Substitutions in a minibinder against an antibiotic biosynthesis monooxygenase

The target was a protein annotated as an antibiotic biosynthesis monooxygenase, from the Terrabacteria group, or possibly one domain of it. The site ran along a helix and the loop that follows, offering a small nonpolar patch, exposed backbone and several basic side chains.

Target sequence: MMVLARIRQGDEEQFEAAYAEVTAKVAGTPGHIRDELLRPTADDDRYILLSEWENTAAFLAWEDAPIHKQTTTPLRPYWAGAVERNIHEVAYSLKEI

Starting minibinder, 94 residues: SLASNMSNEDLLILFLVNQIADEEGIPMTSREAEEFVASLSPKQRKEYYKMAEELEDADDKGKSKKVLKKYGKIVAAALRRFLRLLRRRRKLNQ

Predicted complex (target, then binder):
């Protein structure tokens, strides 16, 4: 799952700190693998909140739970404009030695 | 900051206000948005919280634009009026 979001100008450092607190609360959720926050580069002006889950059903179960709203509400005021939400499955992964 | 001391209800209303300002093209500082939320009467807070809950649900699905269009003009009108009065008051105190 990924959320593509522009962050309100000047609030980027505060947002990154808030994200770290939020993601710590998601850890240990059934089916959760890991979370990553990607900063924009020259190609885009959006952050990516990347969340990996064992399957789509595990993610949707967490998303529908009351804890999801309670955990993520502190991040919502940081959005500049609307966010985009996408769910993808990993089709291929290569590990280097 | 004032955002770190706000209740989840206030944070959710702040989310609504920020999103409406962005959608309607209203320039506003974070401090001004917080002052608007703080200025709401108990009746207004109840109304705004209900709108904010609808926006929260849509935001989770990446579909907030429809909700923003639904409430945009009403909230924007209130927000513009507040900012006009707030900024005028600041000038009179100089």
């Amino acid at each position: 799952m990924m959320v593509l979001a522009r962050i309100r100008q000047g609030d980027e450092e505060q947002f990154e700190a808030a994200y770290a607190e939020v993601t710590a609360k998601v850890a240990g959720t059934p089916g959760h693998i890991r979370d990553e926050l990607l900063r924009p580069t020259a190609d885009d002006d959006r952050y990516i909140l990347l969340s990996e889950w064992e399957n789509t059903a595990a993610f949707l179960a967490w998303e529908d739970a009351p804890i999801h709203k309670q955990t993520t509400t502190p991040l919502r005021p940081y959005w500049a404009g609307a966010v985009e939400r996408n769910i993808h499955e990993v089709a291929y992964s290569l590990k280097e030695i | 900051s004032l955002a770190s001391n706000m209740s989840n209800e206030d944070l959710l209303i702040l989310f609504l206000v920020n999103q409406i300002a962005d959608e309607e093209g209203i320039p506003m500082t974070s401090r001004e948005a917080e002052e608007f939320v703080a200025s709401l009467s108990p009746k207004q807070r109840k109304e705004y919280y209900k709108m904010a809950e609808e926006l929260e649900d849509a935001d989770d699905k990446g579909k907030s634009k429809k909700v923003l269009k639904k409430y945009g003009k009403i909230v924007a009108a209130a927000l513009r009026r507040f900012l006009r009065l707030l900024r005028r008051r600041r000038k009179l105190n100089q």

All structures and binding outcomes here were computed, and none was measured.

In the starting model, the binder's first helix laid Leu11, Leu12, Leu14 and Phe15 over the patch around target Thr73 and Pro77. Its third helix presented acidic side chains to target Lys69 and Arg76. Each round altered the best design so far, called the template, and was judged against it.

1. Compared with the template, the binder carrying Lys61Glu showed a predicted loss of affinity. Binder Lys61, on the third helix, had only grazed target Arg85, and the variant could not be placed reliably on the target. So slight a contact did not explain the cost of reversing the charge, and lysine stayed.

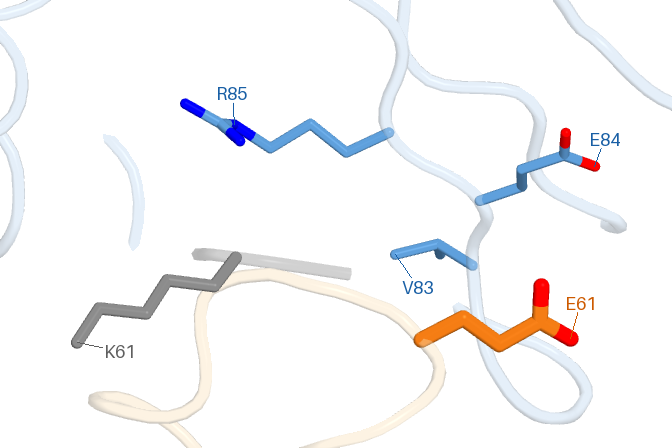
Lys61Glu is laid onto the earlier design's pose, with the old side chain gray, the new one orange and target Val83, Glu84 and Arg85 blue. Dashes in these pictures mark polar contacts in a single prediction; the discussion ignores those that don't recur across predictions.

2. The Leu14Phe + Asp22Glu substitutions were predicted to compromise affinity. On the binder's first helix, Leu14 had rested on target Pro77, while Asp22 made a salt bridge with target Arg8 and a hydrogen bond to the backbone of target Gly81. No dependable pose emerged, and the pair was dropped. Both replacements were larger and may have fitted poorly, but their effects could not be separated.

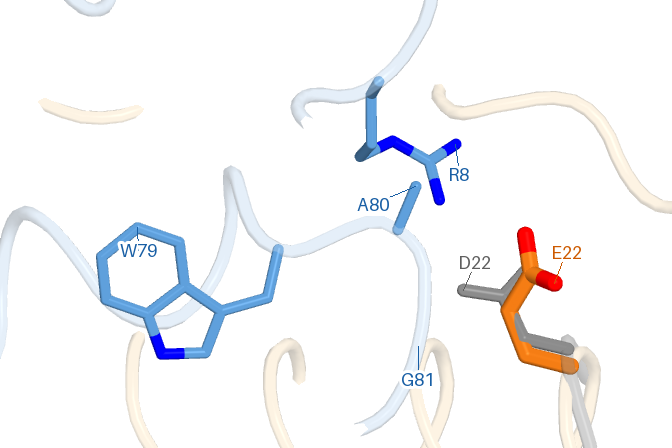
Asp22Glu is shown with target Arg8, Trp79, Ala80 and Gly81.

3. The binder bearing Leu14Arg + Gly62Arg was modelled to engage the target far less tightly than the template. Binder Leu14 had covered target Pro77, and binder Gly62, in a loop, had brushed target Val83 and Arg85. The variant had no clear binding mode and was discarded. Adding bulky cations near an arginine-rich surface, one in place of a nonpolar contact, was a plausible cause.

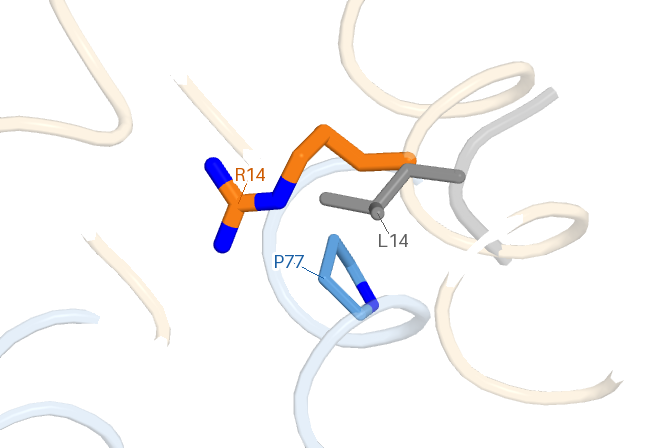
Leu14Arg is shown beside target Pro77.

4. The Lys61Arg form was expected to grip the target about as tightly as the template. The lysine's marginal touch on target Arg85 gave way to an arginine with no persistent contact. Taken with round 1, this suggested that charge mattered more than shape at binder position 61. The template was unchanged.

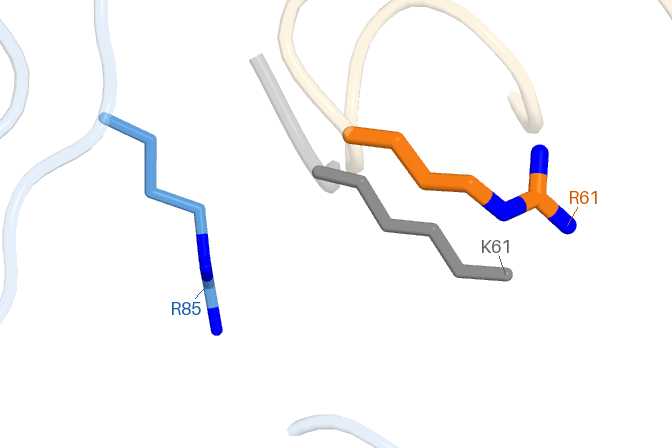
Lys61Arg is shown near target Arg85.

5. Relative to the template, the binder carrying Asp22Ile + Asp60Glu showed a computed loss of affinity. Isoleucine removed the carboxylate that had paired with target Arg8. Binder Asp60, on the third helix, had lain against target His68, formed a salt bridge with target Arg76 and hydrogen-bonded through its backbone to target Arg85. Glutamate might have overreached there, but with no trustworthy pose either change could have been responsible. Neither was kept.

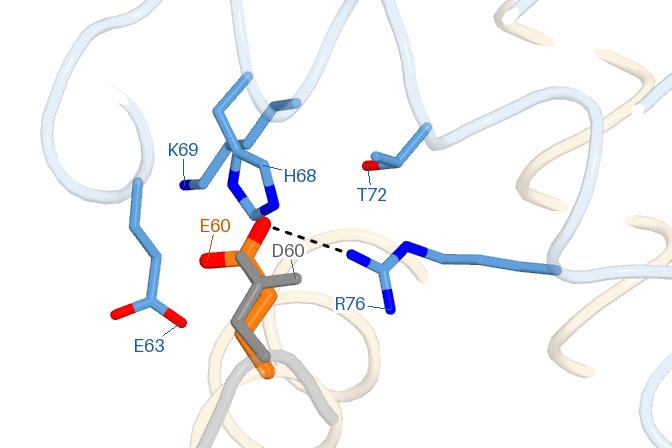
Asp60Glu is shown among target Glu63, His68, Lys69, Thr72 and Arg76.

6. The Phe15Gln + Asp60Leu substitutions severely compromised predicted affinity. Binder Phe15 had sat against target Arg76, Pro77 and Trp79, and binder Asp60 had paired with that same arginine. The variant found no convincing placement and was set aside. Making a nonpolar contact polar and removing a salt-bridging charge could each have contributed.

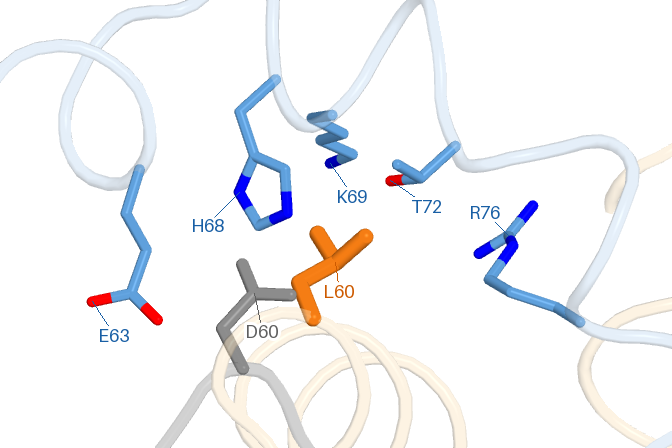
Asp60Leu is shown with target Glu63, His68, Lys69, Thr72 and Arg76.

7. The binder bearing Phe15Leu was predicted to engage the target far less tightly than the template. The ring's contacts with target Arg76, Pro77 and Trp79 had no reliably modelled counterpart in the variant. Hydrophobicity alone was apparently insufficient here, and the branched leucine may have suited this surface poorly. Phenylalanine remained in the template.

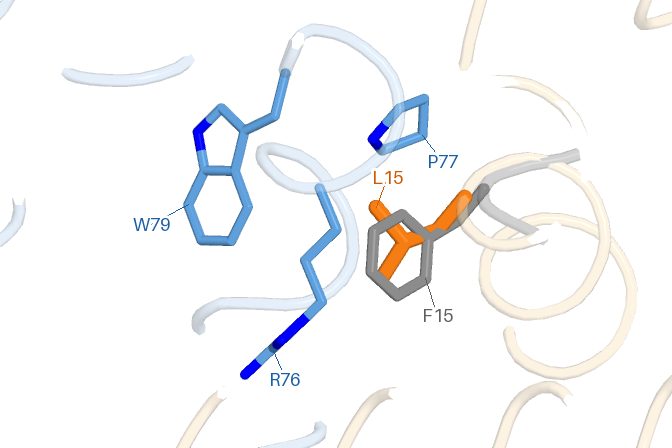
Phe15Leu is shown with target Arg76, Pro77 and Trp79.

8. The Asn8Gln form gripped the target more tightly in the prediction. Binder Asn8, on the first helix, had leaned on target Thr73. Glutamine kept that contact and added a hydrogen bond to the backbone of target Gln70, presumably because the extra methylene brought its amide within reach. Binder Ala3 also came to rest on target Pro74. This design became the template.

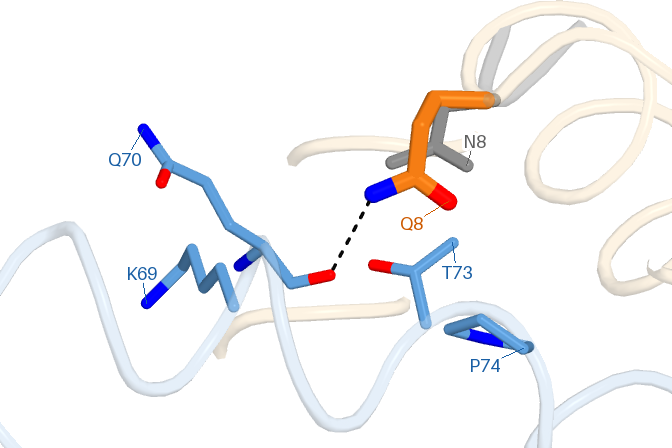
Asn8Gln is shown alongside target Lys69, Gln70, Thr73 and Pro74.

9. Against the new template, the binder carrying Glu24Leu showed a loss of predicted affinity. Neither residue at this first-helix position made lasting contact with the target. Elsewhere, however, binder Glu56 lost its hydrogen bond to target Thr73, and binder Asp59 and Asp60 lost salt bridges to target Arg76 and Lys69, respectively. The effect therefore seemed indirect, and the substitution was rejected.

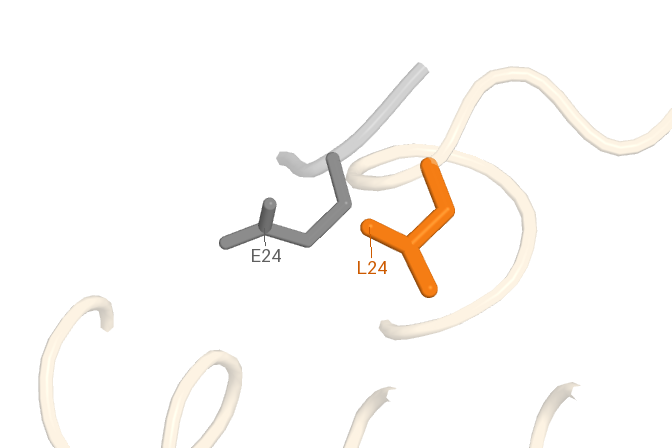
Glu24Leu is shown with no target residue close enough to draw.

10. The Leu11Ser + Gln19Ser substitutions were computed to weaken affinity greatly. Binder Leu11 had covered target Pro74 and Pro77, while binder Gln19 touched target Gly81 and hydrogen-bonded to its backbone. Serine was perhaps too small for either job, although the variant's position was too uncertain to check this or apportion the loss. The template stood.

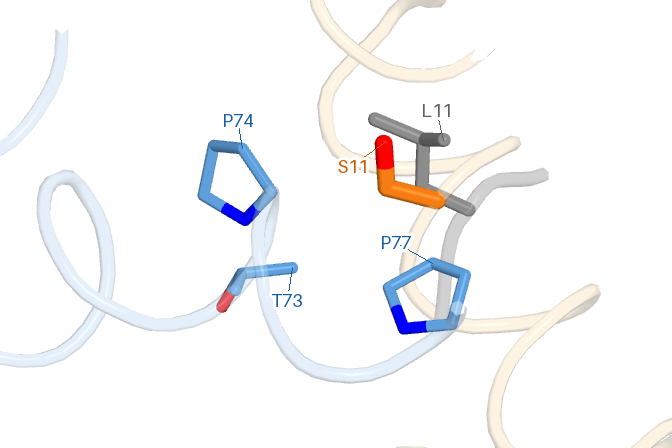
Leu11Ser is shown with target Thr73, Pro74 and Pro77.

11. The binder bearing Leu12Phe was expected to engage the target much less tightly than the template. Binder Leu12 had nestled against target Thr73, and the phenylalanine variant yielded no credible complex. The likeliest reading was that a rigid aromatic ring did not fit against the target helix here. Leucine was retained.

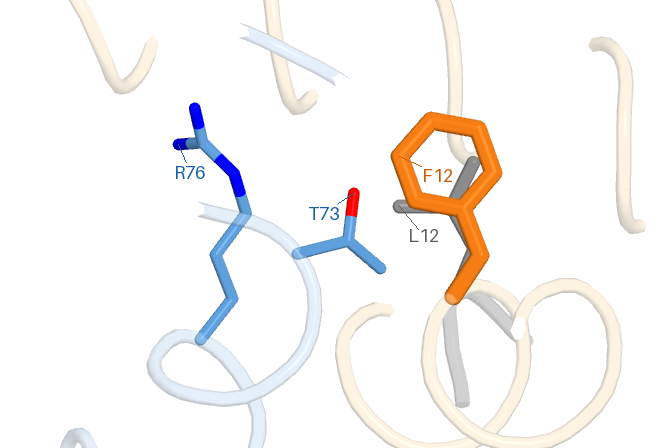
Leu12Phe is shown beside target Thr73 and Arg76.

12. The Gln8Ile + Lys61Leu form was modelled to grip the target far less tightly. Isoleucine lacked the amide with which binder Gln8 had reached the backbone of target Gln70. In this template, binder Lys61 formed salt bridges with target Glu63 and Asp64, which leucine could not make. No firm pose was obtained, so either loss of polarity might have mattered. Both substitutions were dropped.

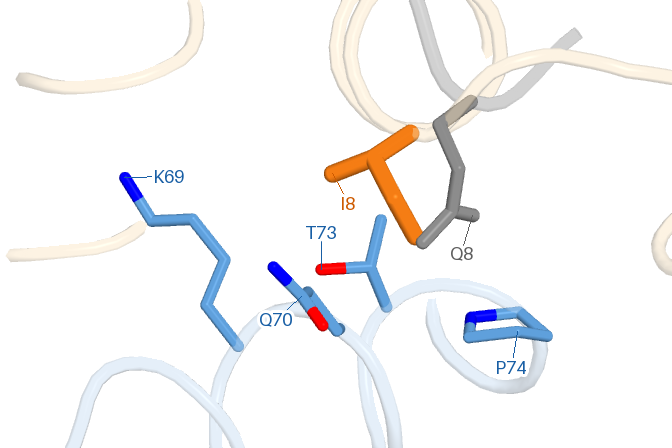
Gln8Ile is shown with target Lys69, Gln70, Thr73 and Pro74.

13. Compared with the template, the binder carrying Leu11Glu + Asn18Gln showed a large predicted loss of affinity. Binder Leu11 had lain over target Pro74 and Pro77, and binder Asn18 had touched target Arg8 and hydrogen-bonded to the backbone of target Pro77. A carboxylate against proline rings would be costly to desolvate, and a longer amide might miss its partner, but without a reliable pose both remained conjecture. The pair was not kept.

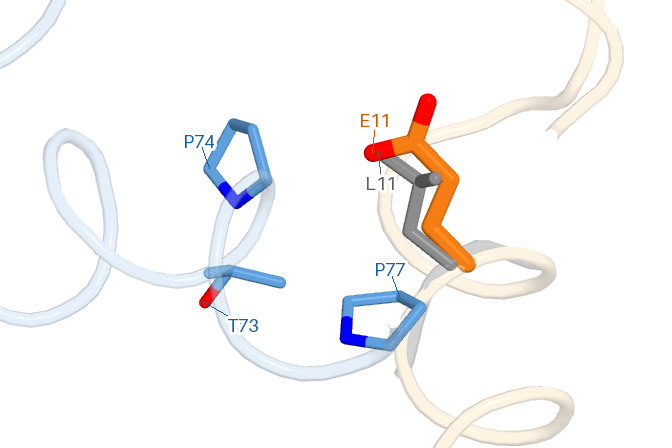
Leu11Glu is laid onto the earlier design's pose, with target Thr73, Pro74 and Pro77.

14. The Asp22Gln substitution compromised computed affinity. The binder's aspartate had made a salt bridge with target Arg8 and a hydrogen bond to the backbone of target Gly81, whereas glutamine merely rested on target Ala80 and Gly81. Neutral packing seemed a poor exchange for those polar interactions, and aspartate stayed.

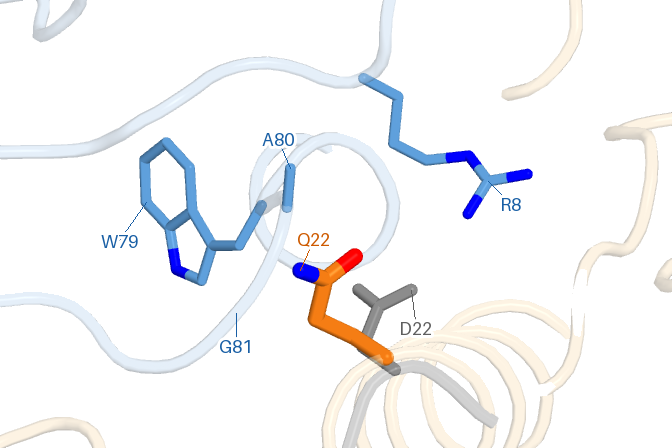
Asp22Gln is shown near target Arg8, Trp79, Ala80 and Gly81.

15. The binder bearing Phe15Ala + Glu53Ser was predicted to engage the target far more tightly than the template. Binder Ala15 still touched target Arg76 and Pro77 but not Trp79, which binder Gln19 now contacted. Binder Asn18 gained a hydrogen bond to target Arg8, and binder Leu11 shifted from target Pro74 to Thr73. Meanwhile, binder Glu56 lost its hydrogen bond to target Thr73, and binder Asp59 its salt bridge with target Arg76. Alanine may have let the first helix settle in a way that leucine could not. Binder position 53, on the third helix, had no stable target contact before or after, but an indirect contribution could not be excluded. Both substitutions entered the template.

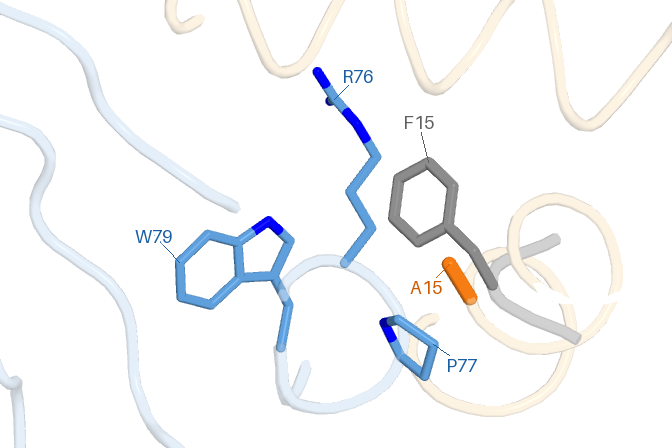
Phe15Ala is shown with target Arg76, Pro77 and Trp79.

16. The Asp59Glu form was computed to grip the target less tightly. Binder Asp59 had lain against target Val83, and glutamate kept that contact while reaching target Arg76 for a salt bridge. However, binder Asn18 lost its hydrogen bond to target Arg8, as did binder Gln19 to the backbone of target Gly81. The local gain apparently came at the first helix's expense, and it was not carried forward.

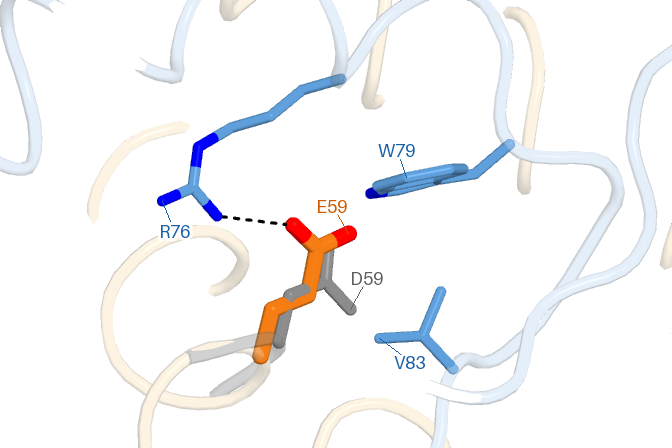
Asp59Glu is shown among target Arg76, Trp79 and Val83.

17. Relative to the template, the binder carrying Glu56Ala showed a predicted gain in affinity. Binder Glu56, on the third helix, had touched target Lys69 and Arg76 and formed a salt bridge with the latter. Alanine still lay against that arginine and now hydrogen-bonded to it through the binder backbone. Binder Leu12 gained contact with target Lys69, while binder Asp60 lost its salt bridge to that lysine and binder Leu68 left target Gly81. A smaller side chain may have allowed a closer fit that outweighed the lost charge pairs. The substitution was kept.

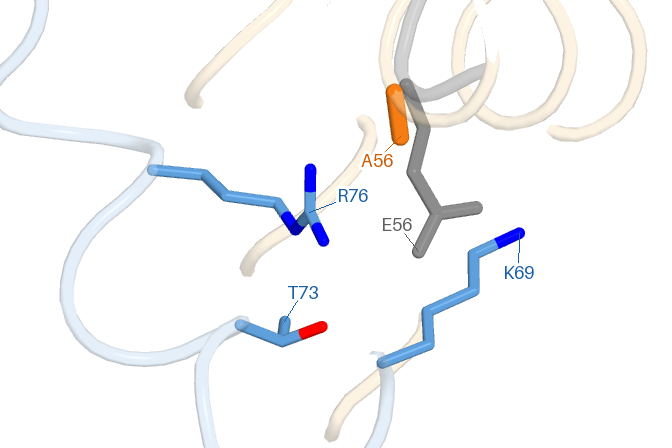
Glu56Ala is shown with target Lys69, Thr73 and Arg76.

The best design overall carried Asn8Gln + Phe15Ala + Glu53Ser + Glu56Ala. It was predicted to bind far better than the starting design, and its interface was modelled with confidence.

Final sequence: SLASNMSQEDLLILALVNQIADEEGIPMTSREAEEFVASLSPKQRKEYYKMASELADADDKGKSKKVLKKYGKIVAAALRRFLRLLRRRRKLNQ

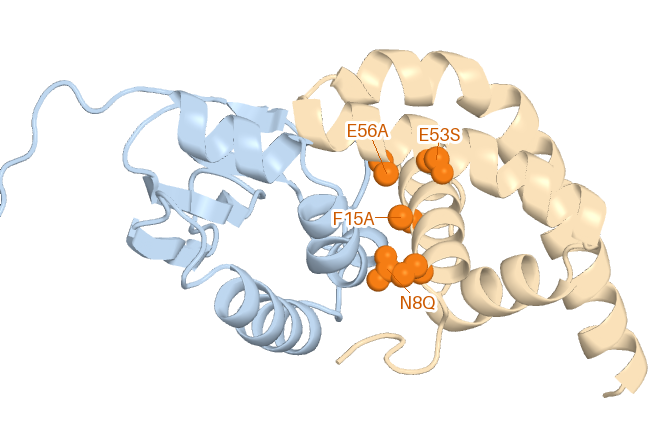
The whole final complex is shown with the target pale blue, the binder pale orange and the side chains that differ from the start as orange spheres.

The predictions favored a compact aliphatic face over target Thr73 and Pro77, with leucines at binder positions 11, 12 and 14 and alanine at 15, the last tested only together with Ser53. Around this face they favored amides that reached the target backbone: binder Gln8, Asn18 and Gln19 bonded to target Gln70, Pro77 and Gly81, respectively. Complementary charges lay farther out. In the final model, binder Asp22 paired with target Arg6 instead of its earlier partner Arg8, binder Asp57 with target Lys69, binder Asp60 with target Arg76, and binder Lys61 with target Glu63 and Asp64. At binder position 56, a small side chain was preferred to another acid.

The single changes the predictions disfavored in the binder were phenylalanine at 12, leucine at 15 or 24, glutamine at 22 and glutamate at 59 or 61. Polar or charged residues at 11 and 14 also fared badly, though only paired substitutions tested them. An extra salt bridge to target Arg76 was no guarantee of tighter predicted binding, and the fit of the whole interface appeared to count for more.